# Reading a minibinder's interface with a Vibrio DUF4136 protein

A phenylalanine sits on a loop of a DUF4136 domain-containing protein from Vibrio, just past a helical stretch bearing both leucines and acidic residues. This is the surface our 92-residue minibinder faces. All structures and effects on binding here are computed, not measured.

Target: MKYKLSLLVGALWLAGCAGSTPYTYYVQPTPLVAEQSTYALGKVTVHLSLGDGAIEGDRTFASEQELQQEFNQYLQHYLKQSGYLAKNVASADAVIDVDIGFKRTFNMGGHSLNKPEVTHNVVLSKDGTKLASFQNGPYLTKYAYLEDLSVDLEIASFNWDAQDEPRDVDLVSKLLVDEIVQIGE

Starting binder: MEYEDKYLDEKLASKRTKKVLKEAKKNKKYAKFNVYVDGKSKKVTFEEFVKLKLEDAKELIELLEKEPQTKEIKRLLRIAKKIKKELEKELQ

Backbone model:
């Protein structure tokens, strides 16, 4: 566990924790301003894949479409809560398009889950002109301090399941908004 | 955001762990157990699976022992130690 966690935690740290996400800028100087620019949420696309142990025909877990709706709701929520949601598309400094690879992985065949394996690709555009992009992953979800220890314990005892998956969506959505709002000069 | 939390306790953790191990033991020959090693999914035997889960429990105990011993940390530590014992029984 320690080796595996250390390697994947390192990926999460690089992706979002220190503001070290490698952004690509397509217009220089970029018109985007870190912690000031406001955004409209555009297309949110989820690509669900199932790791080993998935049960064929099982309807216990959220569908790809349901996950996509959940990510849309959480991303909108965090943009609004943090104050970076523009009043409308026209006033937005950019439109956010998000592609999320979400691999549901099973702790033991059936309904017990591990942390999902996630990739994300984000593109910011204004009036059809691409302004910036970034991508990260694959990474495993990592919760803050004591919460992460508690989640790891739930997983270790086979108690992380479909009821907990929205917590993973919540976490990834928060990470995405945090990375987006740091874009710019 | 809205999501449902459940309260993990020593009894629930033990019950769920025993159930899963019992089911896995019945299908020992054909069981597939997924673990992540260096970002890759790998299939292992039942004995290998139990050993890996035991190492996970030991690591959790070590991490929890490094934290200030609040009521919450002590609760999690008791749960982790219970899981460790259940896994050790399977290797005897």

That phenylalanine is target F158. Each variant changes the binder and is compared with the current lead, initially the starting design.

## 1. A13Q + F49I

A13Q + F49I is likely neutral for binding. On binder helix 1, A13 only grazes the target, whereas glutamine hydrogen-bonds to the backbone of target F158. On helix 2, the smaller I49 keeps target M108 but loses the packing against F158. Gain and loss may cancel, though the binder also docks differently. The lead stays.

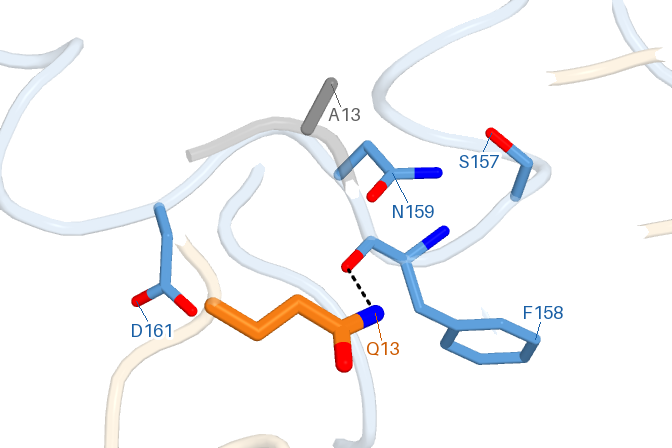
A13Q near target S157, F158, N159 and D161, with the old binder overlaid on the new pose, the old side chain gray, the new orange and target residues blue. Throughout, dashed lines are the polar contacts of just the one model drawn; the text follows the consensus of the predictions, so the two can differ.

## 2. A13R + N34S

The complex with A13R + N34S is likely looser than the lead's. R13 forms a salt bridge with target E154. On strand 1, position 34 trades its hydrogen bond to the backbone of target D52 for bonds to F106 and N107. The pose shifts and binder L8 loses its packing, which may outweigh the new polar contacts.

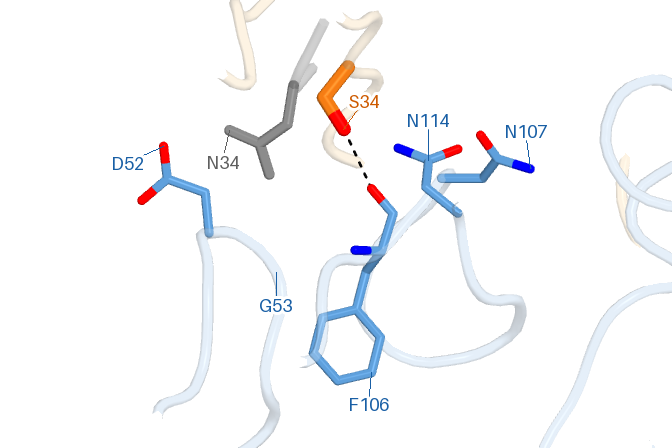
N34S with target D52, G53, F106, N107 and N114.

## 3. V20I + A80L

For V20I + A80L, the predicted result is a large loss. Binder V20, on helix 1, rests against target M108 and F158; in a different pose, I20 meets L153 and S157 instead. On helix 3, position 80 goes from brushing target L153 to packing on L146. The added bulk may not fit the original arrangement.

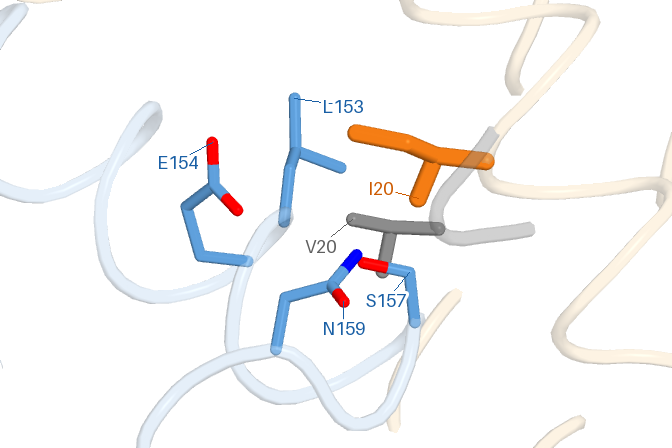
V20I near target L153, E154, S157 and N159, with the old binder overlaid on the new pose.

## 4. R16L + A80G

With R16L + A80G, the complex is expected to form far less readily. Binder R16, on helix 1, hydrogen-bonds to the backbone of target F158 and lies against F158 and N159. Leucine's side chain cannot make that bond and lands by target E154 in a new pose. G80 scarcely reaches target L146, and glycine may also destabilize helix 3.

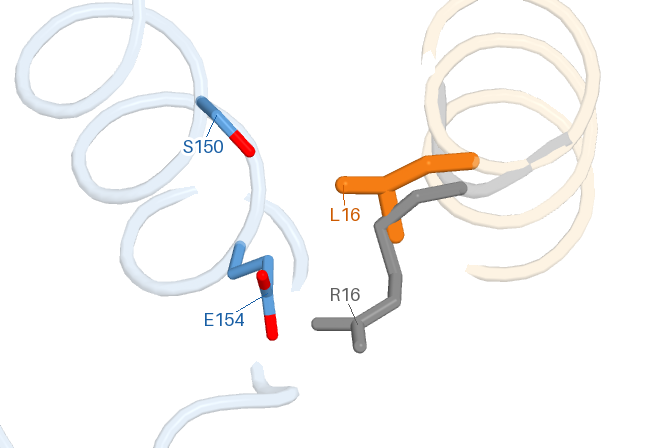
R16L near target S150 and E154, with the old binder overlaid on the new pose.

## 5. Y3R + L60N

With Y3R + L60N in place, the modelled binder appears to match the lead. In the N-terminal loop, Y3 lies against target R167 and D170, while arginine finds no lasting partner. On helix 2, polar N60 gives up most of leucine's contact with target D152 and L153. The lost contacts do not explain the tie, and the lead stays.

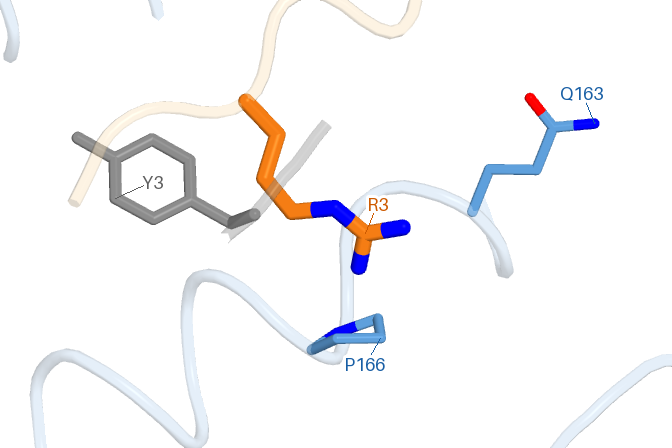
Y3R near target Q163 and P166, with the old binder overlaid on the new pose.

## 6. L8A + K43Y

L8A + K43Y is likely detrimental to binding. Binder L8, in the N-terminal loop, fits against target L153, E154 and N159; alanine has no stable contact. On strand 2, tyrosine swaps K43's salt bridge with target D52 for a hydrogen bond to the G53 backbone. The pose shifts and binder R16 loses target F158, suggesting a weakened grip on that loop.

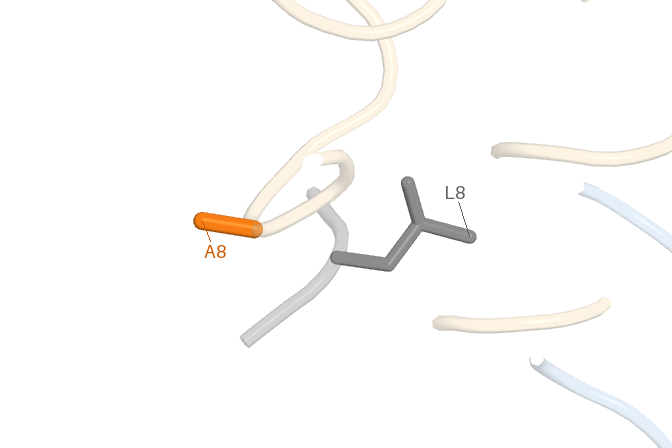
L8A, with the old binder overlaid on the new pose and no target residue close enough to draw.

## 7. E2R + D56S

The complex with E2R + D56S is likely tighter than the lead's. Neither residue at loop position 2 holds a target contact, and on helix 2, serine only grazes target L7 where aspartate had no steady partner. The pose shifts, but direct contacts do not explain the gain. Removing negative charge may suit this acid-rich site. This variant becomes the current lead.

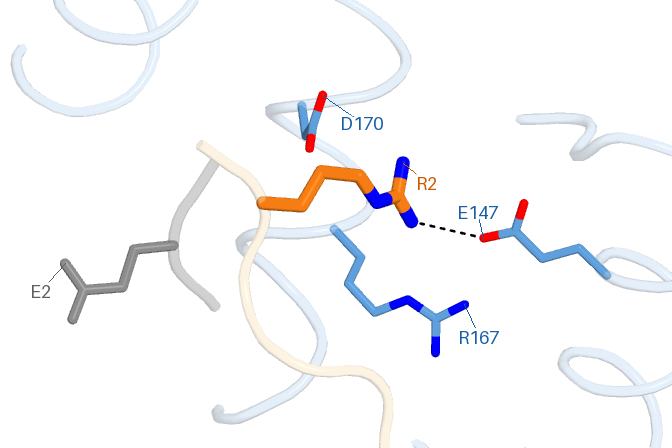
E2R with target E147, R167 and D170.

## 8. L12I + K53M

For L12I + K53M, the prediction is a loss against the new lead. On helix 1, isoleucine retains little of L12's contact with target N159. On helix 2, methionine replaces K53's hydrogen bond to target N107 with packing on A156 and F158. That nonpolar contact may not repay the lost bond and charge, though L12I could also be responsible.

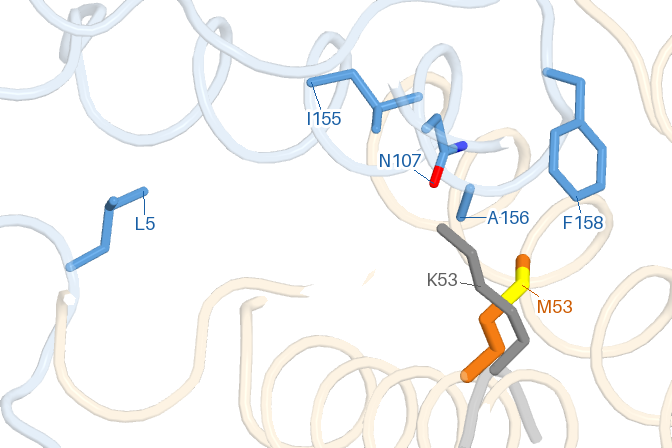
K53M with target L5, N107, I155, A156 and F158.

## 9. K43Y + I83T

If the binder takes K43Y + I83T, the complex is predicted to form less readily. Y43 hydrogen-bonds to target D52, which K43 hardly reaches in this lead, but binder N34 loses its hold on D52. On helix 3, smaller, more polar threonine retains little of I83's packing on target A156 and S157. Either disturbance could account for the drop.

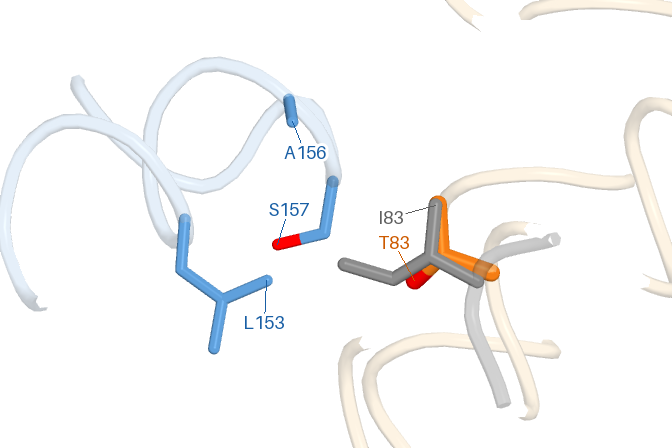
I83T with target L153, A156 and S157.

## 10. Y3R + S56R

With Y3R + S56R in place, the binder is predicted to outbind the lead. Position 3 loses its packing on target Y74 and P166 and gains no stable contact. R56 reaches from helix 2 to form a salt bridge with target D152 as the pose shifts. That bridge is a plausible cause, but neither change is tested alone. Both carry forward, joining E2R in the current lead.

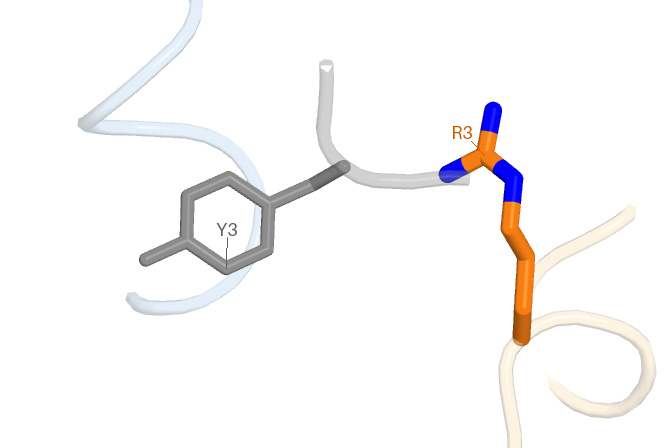
Y3R, with the old binder overlaid on the new pose and no target residue close enough to draw.

## 11. L8R + A80K

L8R + A80K is likely very detrimental to binding. Binder L8 and A80 both border target L153 in the lead, so the changes may crowd long, charged side chains around a hydrophobic spot. No reliable pose emerges to check this. Evidently, extra positive charge does not help everywhere.

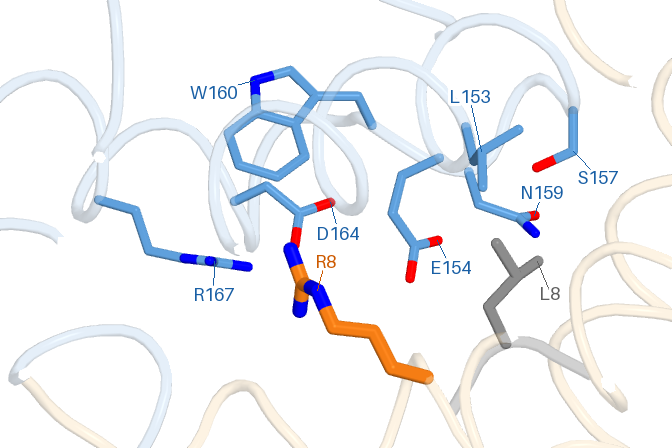
L8R with target L153, E154, S157, N159, W160, D164 and R167.

## 12. L8Y + T17F

The complex with L8Y + T17F is likely far looser. Y8 keeps target E154 and N159 but loses L153. On helix 1, F17 adds target S157 to threonine's contact with F158, while binder K6 loses a hydrogen bond to the backbone of target N159. The rings may be too bulky to sit well against this loop.

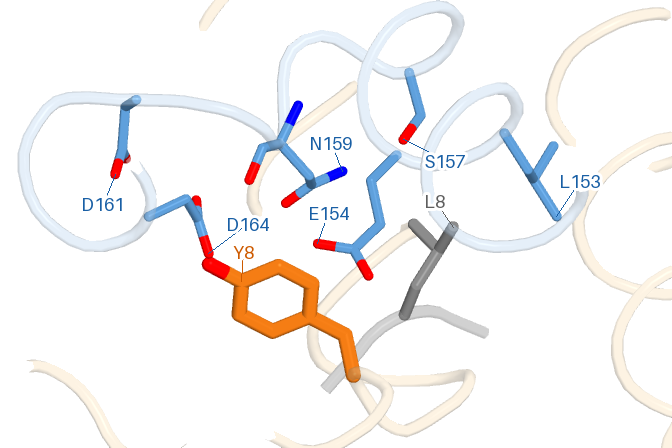
L8Y with target L153, E154, S157, N159, D161 and D164.

## 13. E67W + I73L

For E67W + I73L, the computed result is a loss. In the loop after helix 2, W67 packs against and hydrogen-bonds to target Y145, as glutamate does. On helix 3, L73 keeps isoleucine's partner, target L146. These local contacts explain little, but elsewhere binder Y36 and S41 lose their hydrogen bonds to target D52.

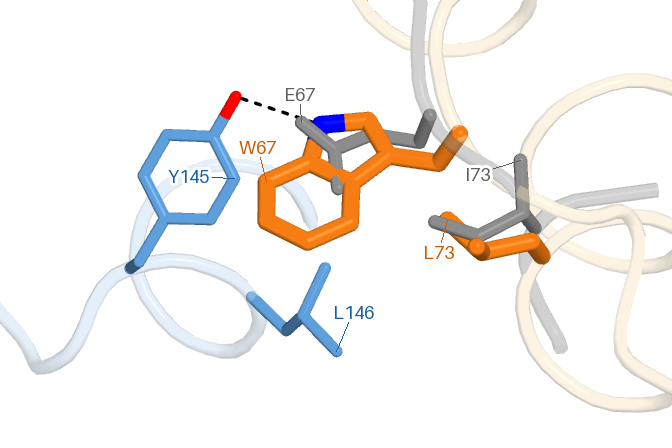
E67W + I73L with target Y145 and L146.

## 14. L12I + F49P

With L12I + F49P, the complex is expected to form much less readily. Position 12 loses its faint contact with target N159. P49 keeps target M108 but loses F158, and binder L8, V20 and Y36 lose contacts too. Since F49I also gives up F158 in a neutral variant, proline distorting helix 2 seems a likelier cause than the missing ring alone.

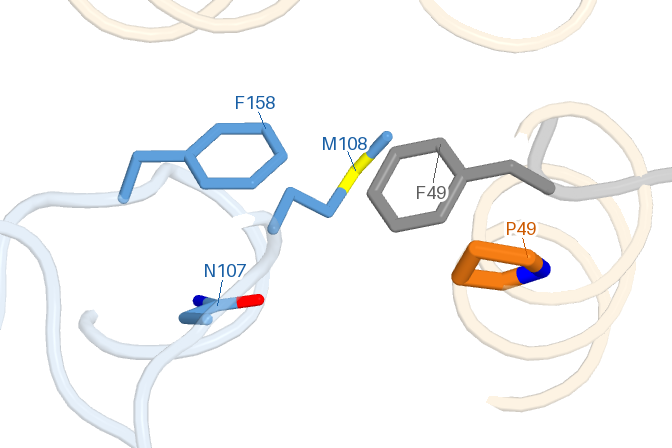
F49P with target N107, M108 and F158.

## 15. K6L + T17Y

With K6L + T17Y in place, the modelled binder appears to fall far behind the lead. From the N-terminal loop, K6 hydrogen-bonds to target N159 and forms salt bridges with D161 and D164; uncharged leucine merely brushes D164. Y17 lies on target S157 and F158, as F17 does. Both the lost lysine and a bulky ring at 17 are suspects.

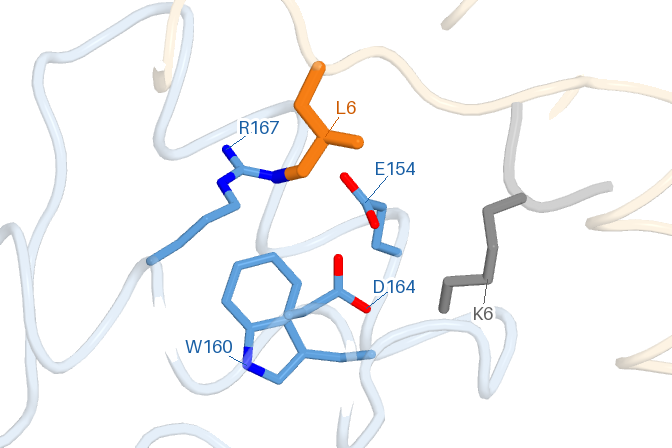
K6L near target E154, W160, D164 and R167, with the old binder overlaid on the new pose.

## 16. F33W + Y36H

F33W + Y36H is likely detrimental to binding. On strand 1, W33 keeps phenylalanine's contact with target M108. Y36 packs on target T105 and hydrogen-bonds to the D52 backbone, whereas the shorter histidine bonds to E117 instead. Binder S41 also stops packing on D52, so a looser hold on that target loop may be the cost.

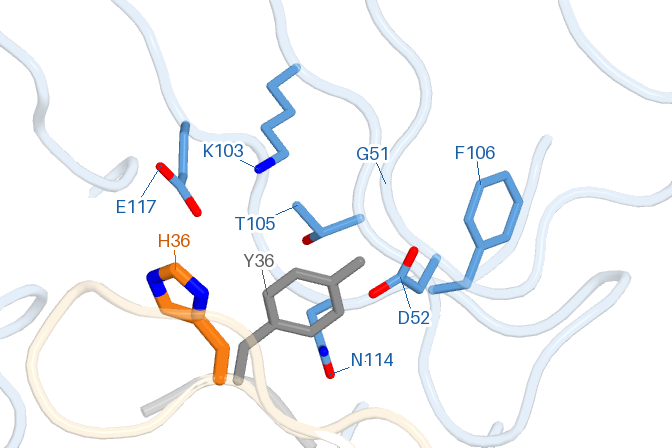
Y36H with target G51, D52, K103, T105, F106, N114 and E117.

## What this target wants from a binder

The best design is variant 10, which differs from the start by E2R + Y3R + D56R. It is predicted to bind far better than the starting binder, with a confidently modelled interface.

Final binder: MRREDKYLDEKLASKRTKKVLKEAKKNKKYAKFNVYVDGKSKKVTFEEFVKLKLERAKELIELLEKEPQTKEIKRLLRIAKKIKKELEKELQ

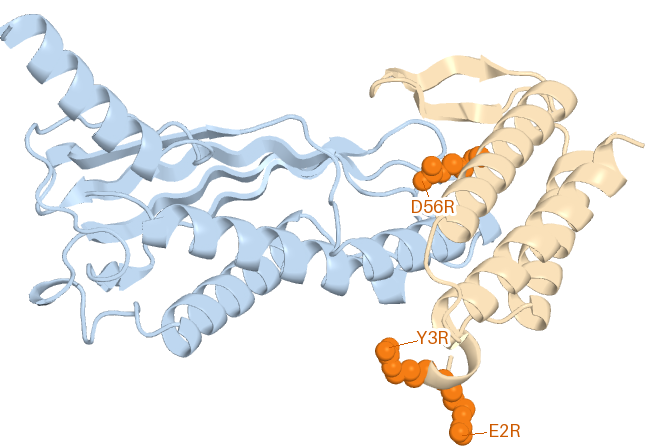
The final complex, with the target pale blue, the binder pale orange and side chains that differ from the start shown as orange spheres.

Because changes come in pairs, these preferences are inferences. The predictions favor nonpolar cover for target M108 and F158, supplied by binder V20, A24, F33 and F49, with small T17 alongside. They also favor aliphatic side chains along target L146 to S157: L8, L63, I73, L76, I79 and I83. Binder L60 appears more negotiable.

Charge is favored where it finds a partner: binder K6 by target D161 and D164, R16 by D161 and the F158 backbone, and R56 by D152. Binder K53 supplies a hydrogen bond to target N107, E67 to Y145, and Y36 and S41 to D52. The arginines at binder positions 2 and 3 hold no steady contacts, so their role is uncertain.

The predictions argue against acid at binder position 56, aromatic rings at 17, proline in helix 2, and nonpolar replacements for K6, R16 or K53. Every variant that replaces binder L8 or A80 fares worse, so the predictions favor keeping leucine and alanine there, beside target L153.